User: The target is a CoA-binding protein from a Spirochaetota bacterium.

Target sequence: MENLIRDYLIGKTFAVVGASRNPSKFGYQVFRNLLMRGKTVYPINPNIDEIDGIKVYKSIIEIPEVPFGAHFIVPPTVTEKVLEDVIKKGINYVWMQPGSESKRAIELCKNNGINVIYNRCILQIPV

Starting nanobody, numbered sequentially: EVQLVESGGGTVQPGGSLRLSCEVSGTLSGVLRYGWDRQAPGKQRELVATISPDGKTNYADSVKGRFAISRDKDKNTVYLEMNNLKPEDTAVYYCDVLRRLGRPGRYDFSWGQGTQVTVSS

Computed backbone of the complex, before any changes:
């Protein structure tokens, strides 16, 4: 797991599924954490248009490139559904924040050759 | 390159007030917003307040009604007025700026060295 986390954090481009406009929500905090790390960030949320002036995409499919990784801060059933788009887009790294994972979601990643991180919070790793 | 220099931190008693200042210089094209973060010992860095170039503000729930962010466009200076300070406000406070870099998904998020605020009796 630790080598996988290091490989993930070396990546430069990320989708953030469940990005939030609310500064008190993990979806905002993770989105901001990746910006603080100097990453290219594509926030994904079908219900909002922007966060802090940054364009929010309705889906992973709409992103104008293939991100290195996708970070999930959504309920597990949403993770499972959005993983179909991750596979179609060709994203090879997934991080499921605590509460976003399920056994099915983790197995779907593994069965499709996607490197998956779970049960770890990126906010507890120094920037 | 953007440079940010925070000042105005110090030690105050609970209920006290402080005004933080942040001088911003360098490349300021594409600014989406200015902000203040803070980081308490053993805690994650968190957003305190933001202000857009046209003056729209946003605040963390923990500081609403007590803190006010403002900007002096002529001096390129961002301020944080902190009132009714509480021990939980003790942290290093960082001024930051978020700029669009012209390509989708590309941003510059810069911050200064920080200024210490300590609220203790």
């Amino acid at each position: 797991m630790e080598n996988l986390i290091r490989d993930y954090l070396i990546g430069k481009t990320f989708a953030v599924v469940g990005a939030s406009r609310n500064p008190s929500k993990f979806g905002y905090q993770v989105f901001r954490n990746l910006l603080m790390r100097g990453k290219t960030v594509y926030p994904i949320n079908p219900n909002i248009d922007e966060i802090d002036g940054i364009k929010v995409y309705k889906s992973i499919i709409e992103i104008p490139e293939v991100p290195f990784g996708a970070h999930f801060i959504v309920p597990p059933t949403v993770t499972e559904k959005v993983l179909e788009d991750v596979i179609k887009k060709g994203i090879n790294y997934v991080w499921m924040q605590p509460g976003s994972e399920s056994k099915r979601a983790i197995e779907l990643c593994k069965n499709n050759g996607i490197n998956v991180i779970y049960n770890r919070c990126i906010l507890q790793i120094p920037v | 390159e953007v440079q940010l220099v925070e000042s105005g931190g110090g030690t105050v008693q609970p209920g006290g007030s402080l005004r933080l200042s942040c001088e911003v210089s360098g490349t300021l094209s594409g600014v989406l917003r200015y902000g203040w973060d803070r980081q308490a010992p053993g805690k994650q860095r968190e957003l305190v307040a933001t202000i857009s170039p046209d003056g729209k503000t946003n605040y963390a729930d923990s500081v609403k009604g007590r803190f006010a962010i403002s900007r002096d466009k002529d001096k390129n200076t961002v301020y944080l007025e902190m009132n009714n300070l509480k021990p939980e406000d003790t942290a290093v406070y960082y001024c930051d700026v978020l700029r669009r870099l012209g390509r989708p998904g590309r941003y510059d998020f810069s911050w200064g060295q920080g200024t210490q605020v300590t609220v203790s009796s």

All structures and binding effects discussed here come from computation, and none is an experimental measurement.

The first trial is R100A, in the binder's CDR3. R100 hydrogen-bonds to the backbone of target G53. What happens?

Model: Predicted binding is improved, and R100A is carried forward. A100 makes no steady contact with the target, so the hydrogen bond appears dispensable. The contacts alone do not explain the gain.

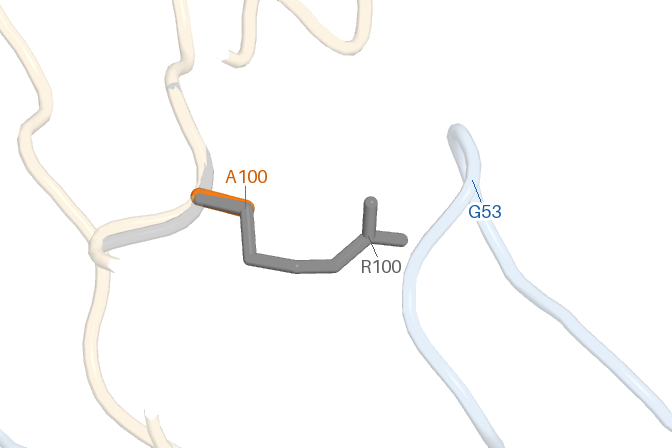
R100A beside target G53, with the old side chain in gray, the new one in orange and target residues in blue. Only one of the repeated predictions is pictured each time, with dashes for its possible hydrogen bonds; the description keeps to bonds found in a majority of the models.

User: Binder P104, also in CDR3, rests against target P64 and makes a backbone hydrogen bond to target Y42. What about P104D?

Model: It is predicted to be very damaging, and the model cannot place the binder with confidence. Proline's ring restricts the backbone, so it may hold the loop in shape for that hydrogen bond.

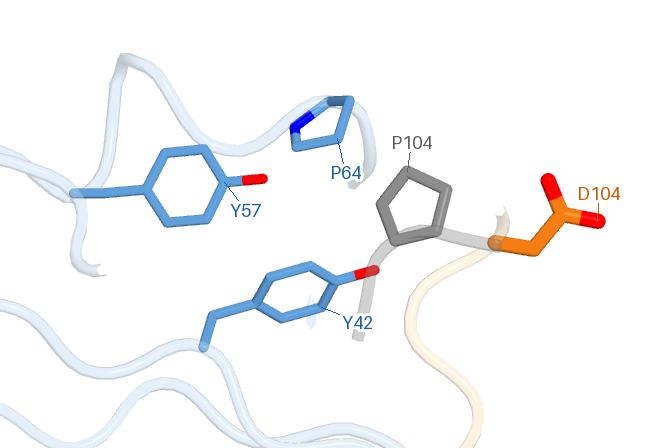
P104D with target Y42, Y57 and P64.

User: In CDR1, binder G30 has no lasting contact with the target. How does G30N fare?

Model: Predicted binding is essentially unchanged, and the mutation is not kept. N30 does not engage the target either, which probably explains the indifference.

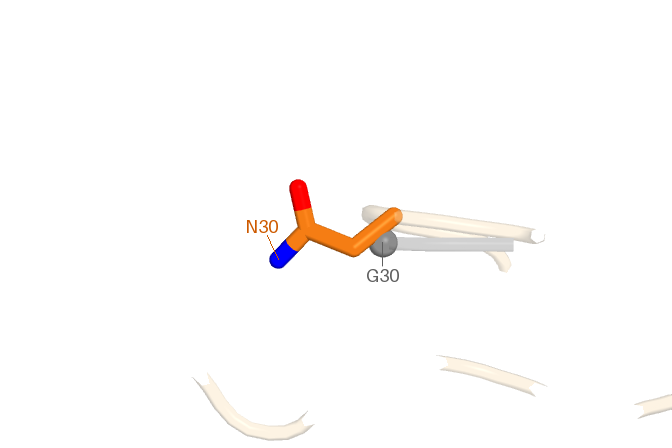
G30N, with no target residue near enough to draw.

User: Nearby, binder L32 lies against target G53. What does L32A do?

Model: This variant is predicted to bind worse. A32 only grazes target D52, and its methyl group is probably too short to replace leucine's packing on this target loop.

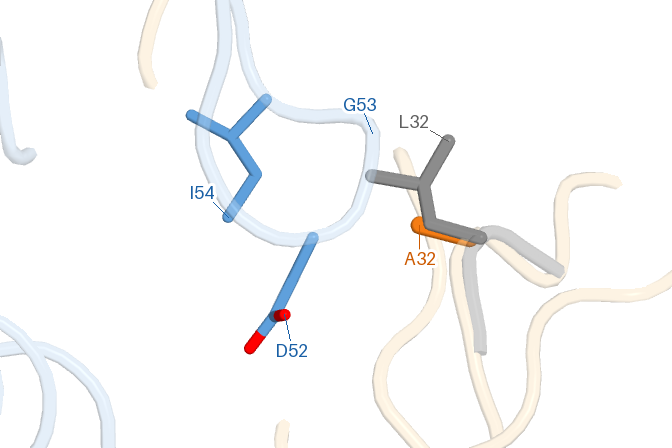
L32A with target D52, G53 and I54.

User: The next trial is P104T, replacing the binder proline that contacts target Y42 and P64. What is the result?

Model: Predicted binding is sharply reduced. T104 holds no steady contact, and binder G105 also loses its backbone hydrogen bond to target V41. This suggests that the proline positions its neighbor as well as itself.

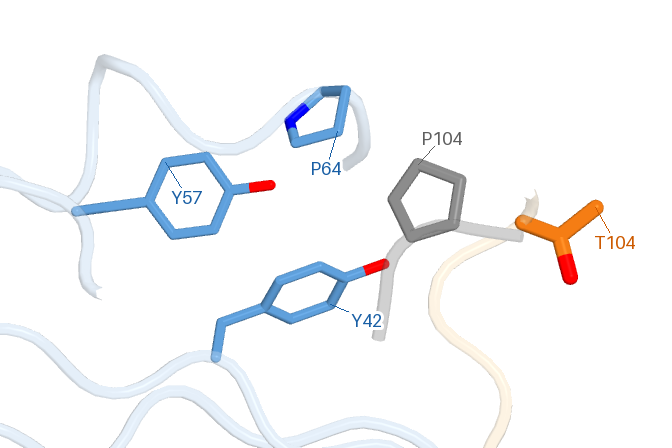
P104T with target Y42, Y57 and P64.

User: Binder R33, in CDR1, packs against target D52 and forms a salt bridge with it, while sitting near the positive target R32. What if the charge is reversed with R33E?

Model: That is expected to hurt. E33 forms a salt bridge with target R32 and a hydrogen bond with target Y28, but now lies near the negative target D52. Elsewhere, binder Q44 gains a hydrogen bond to the backbone of target Q124, while binder L98 loses contact with target I54. The reversal seems to trade one repulsion for another.

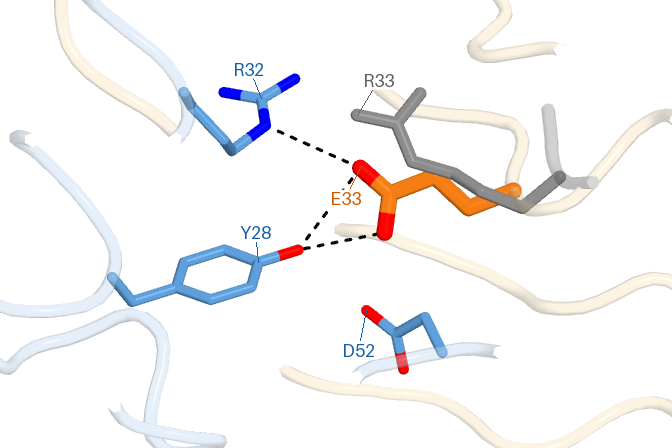
R33E with target Y28, R32 and D52.

User: How about P104W, putting a large aromatic group where the binder's proline meets target Y42 and P64?

Model: It is far inferior by the score, and no reliable binding arrangement emerges. Extra hydrophobic surface apparently cannot substitute for proline's backbone constraint.

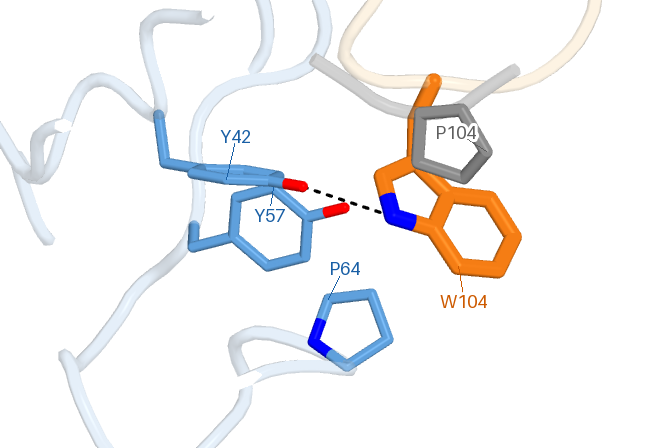
P104W with target Y42, Y57 and P64.

User: Binder R33 still pairs with target D52, close to target R32. What happens with R33L?

Model: Predicted binding is greatly improved, making R100A+R33L the best design so far. L33 packs against target D52 without a salt bridge. The gain comes even though binder L32 loses contact with target G53, and binder L98 with target I54. Between opposite target charges, a neutral side chain plausibly keeps the packing while repelling neither.

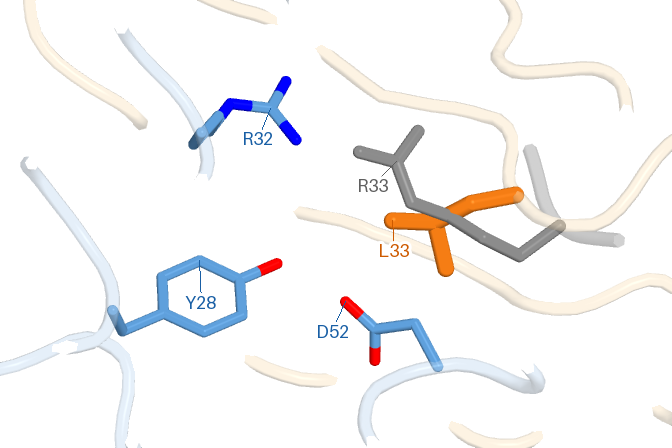
R33L with target Y28, R32 and D52.

User: Binder L33 now sits against target D52. How does L33F compare?

Model: It is predicted to bind much worse. F33 touches both R32 and D52 on the target, so touching more is not necessarily better. The rigid ring may be too bulky for this space.

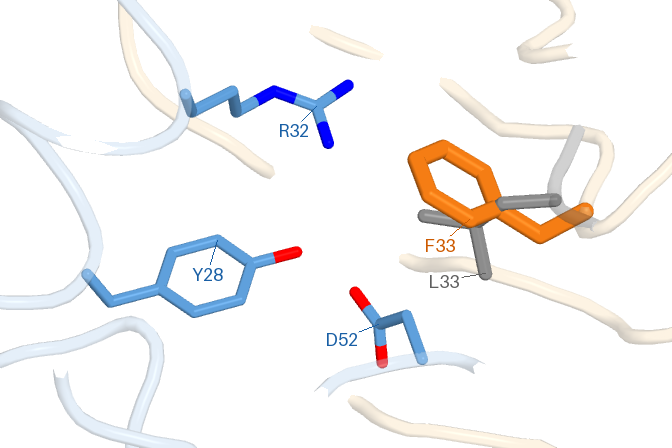
L33F with target Y28, R32 and D52.

User: In the best design so far, binder P104 retains its backbone hydrogen bond to target Y42. What does P104R do?

Model: The mutation is expected to hurt badly. R104 reaches target P64, but the Y42 bond disappears, as does the one between binder G105 and target V41. Acidic, small polar, aromatic and basic replacements all fare poorly, pointing to a need for proline's shape.

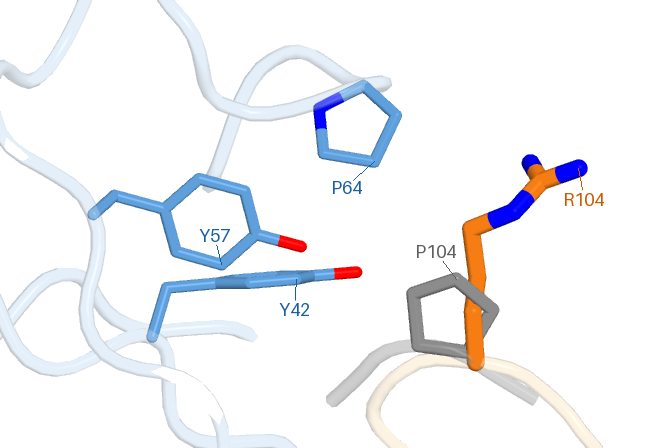
P104R with target Y42, Y57 and P64.

User: Binder G105, in CDR3, hydrogen-bonds backbone to backbone with V41, on a target strand. What about G105T?

Model: Predicted binding is severely reduced, and the binder's placement becomes uncertain. Glycine has no side chain and adopts backbone angles that other residues resist. Either property may let the loop approach the strand so closely.

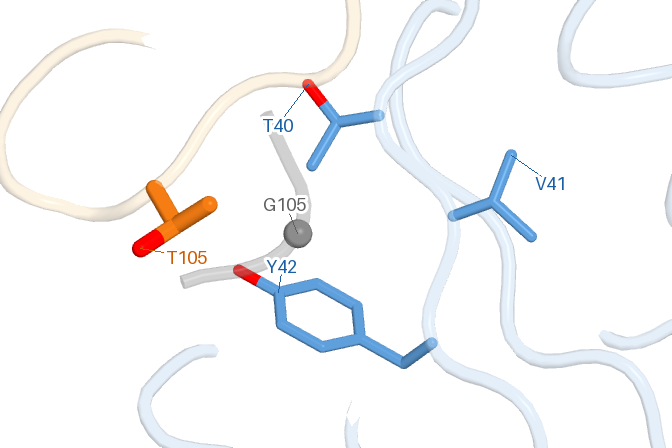
G105T laid onto the earlier design's pose, with target T40, V41 and Y42.

User: Binder F109, in CDR3, packs against R32, L35 and M36 on a target helix. How does F109L fare?

Model: It is inferior by the score. L109 touches the same residues, but binder D61 loses a hydrogen bond to target S24, and binder L98 loses contact with target L35. Leucine probably fills this patch less well than the flat ring, letting the binder shift.

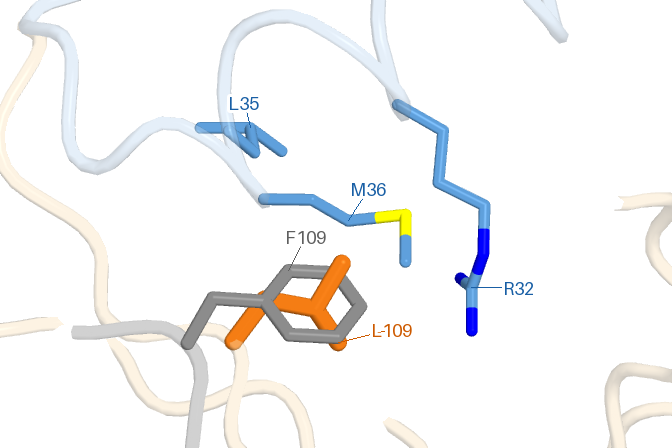
F109L with target R32, L35 and M36.

User: And F109A, at that same contact with target R32, L35 and M36?

Model: This one is predicted to be highly damaging, and the model finds no convincing complex. The penalty grows as the side chain shrinks, suggesting that F109 is a hydrophobic anchor.

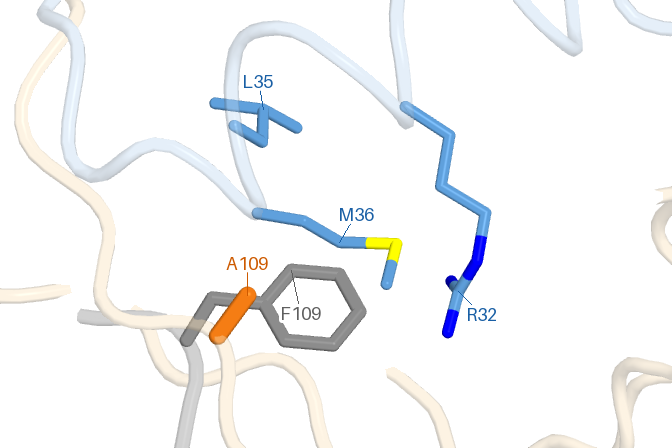
F109A with target R32, L35 and M36.

User: What does G105Y do to the binder glycine whose backbone pairs with target V41?

Model: The variant is predicted to bind far worse. Y105 packs against target Y42 and P64, and binder R106 gains a hydrogen bond to target T40. However, the backbone bonds to target V41 and Y42 both vanish, and binder L32 loses contact with target I54. As may happen with threonine, a side chain here seems to disrupt the close backbone pairing.

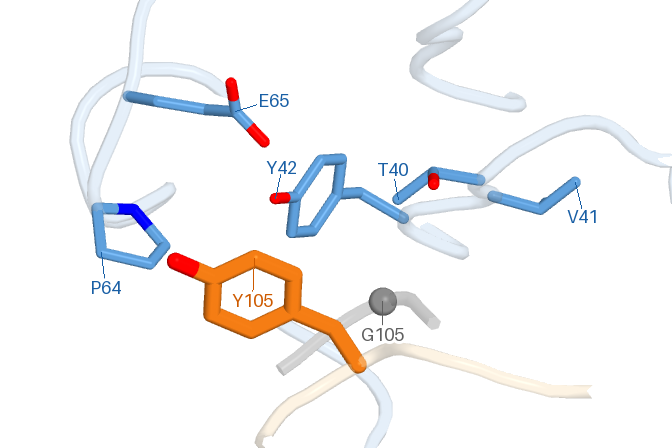
G105Y with target T40, V41, Y42, P64 and E65.

User: In CDR2, binder T50 only brushes target Y28 and R32. What comes of T50Q?

Model: It is predicted to be tolerated, with no clear gain, and is not kept. Q50 hydrogen-bonds to target Y28, and binder R106 gains a hydrogen bond to target T40. These bonds may do little more than replace bonds to water.

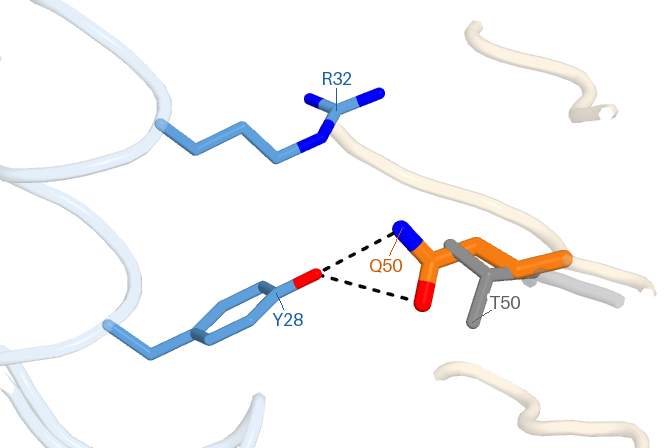
T50Q with target Y28 and R32.

User: Binder L33 packs against the acidic target D52. What happens with L33K?

Model: Predicted binding is reduced. K33 keeps the packing and adds a salt bridge with target D52, which may not repay the cost of partly burying a charge. That fits the poorer predictions for arginine and glutamate compared with leucine.

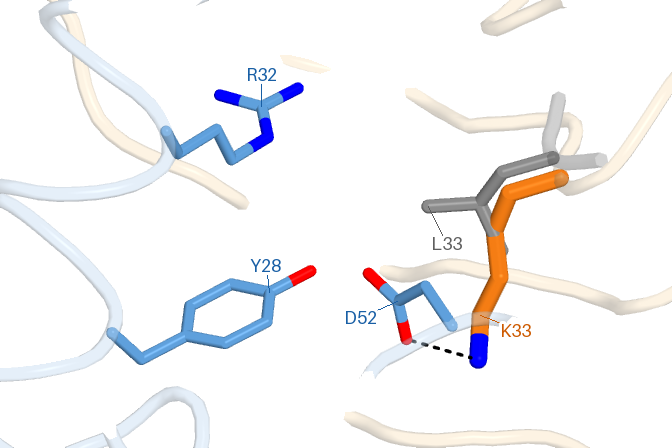
L33K with target Y28, R32 and D52.

User: Which design is best overall?

Model: R100A+R33L, which is predicted to bind far better than the starting nanobody and has a confidently modelled interface.

Final sequence: EVQLVESGGGTVQPGGSLRLSCEVSGTLSGVLLYGWDRQAPGKQRELVATISPDGKTNYADSVKGRFAISRDKDKNTVYLEMNNLKPEDTAVYYCDVLRALGRPGRYDFSWGQGTQVTVSS

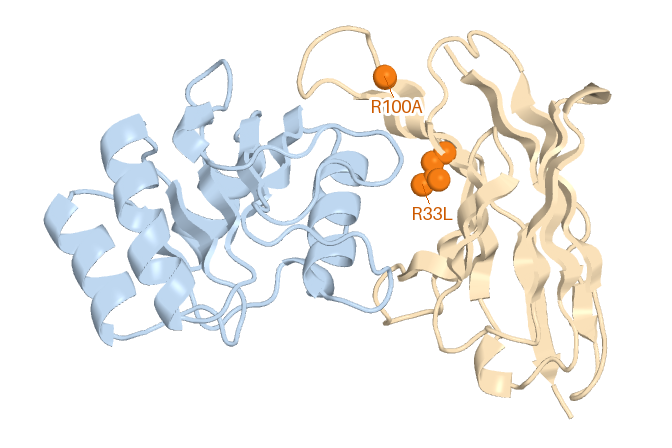
The whole final complex, with the target in pale blue, the binder in pale orange and the side chains that differ from the start as orange spheres.

User: What does this target want from a binder?

Model: The predictions favor a large hydrophobic side chain against target R32, L35 and M36, best supplied here by binder F109. They also favor backbone hydrogen bonds to target V41 and Y42, with proline at binder position 104 and glycine at 105. Along the target's D52 to I54 stretch, leucine is preferred at binder positions 32 and 33, and alanine does better than arginine at 100.

In the modelled complex, binder D37 and D96 form salt bridges with target R32, while binder L98, Y107 and W111 add packing on the same helix. None of these is tested by mutation.

The predictions argue against replacing binder P104 or G105, shrinking L32 or F109, and putting a charge or an aromatic ring at position 33. An added hydrogen bond or salt bridge does not by itself improve predicted binding.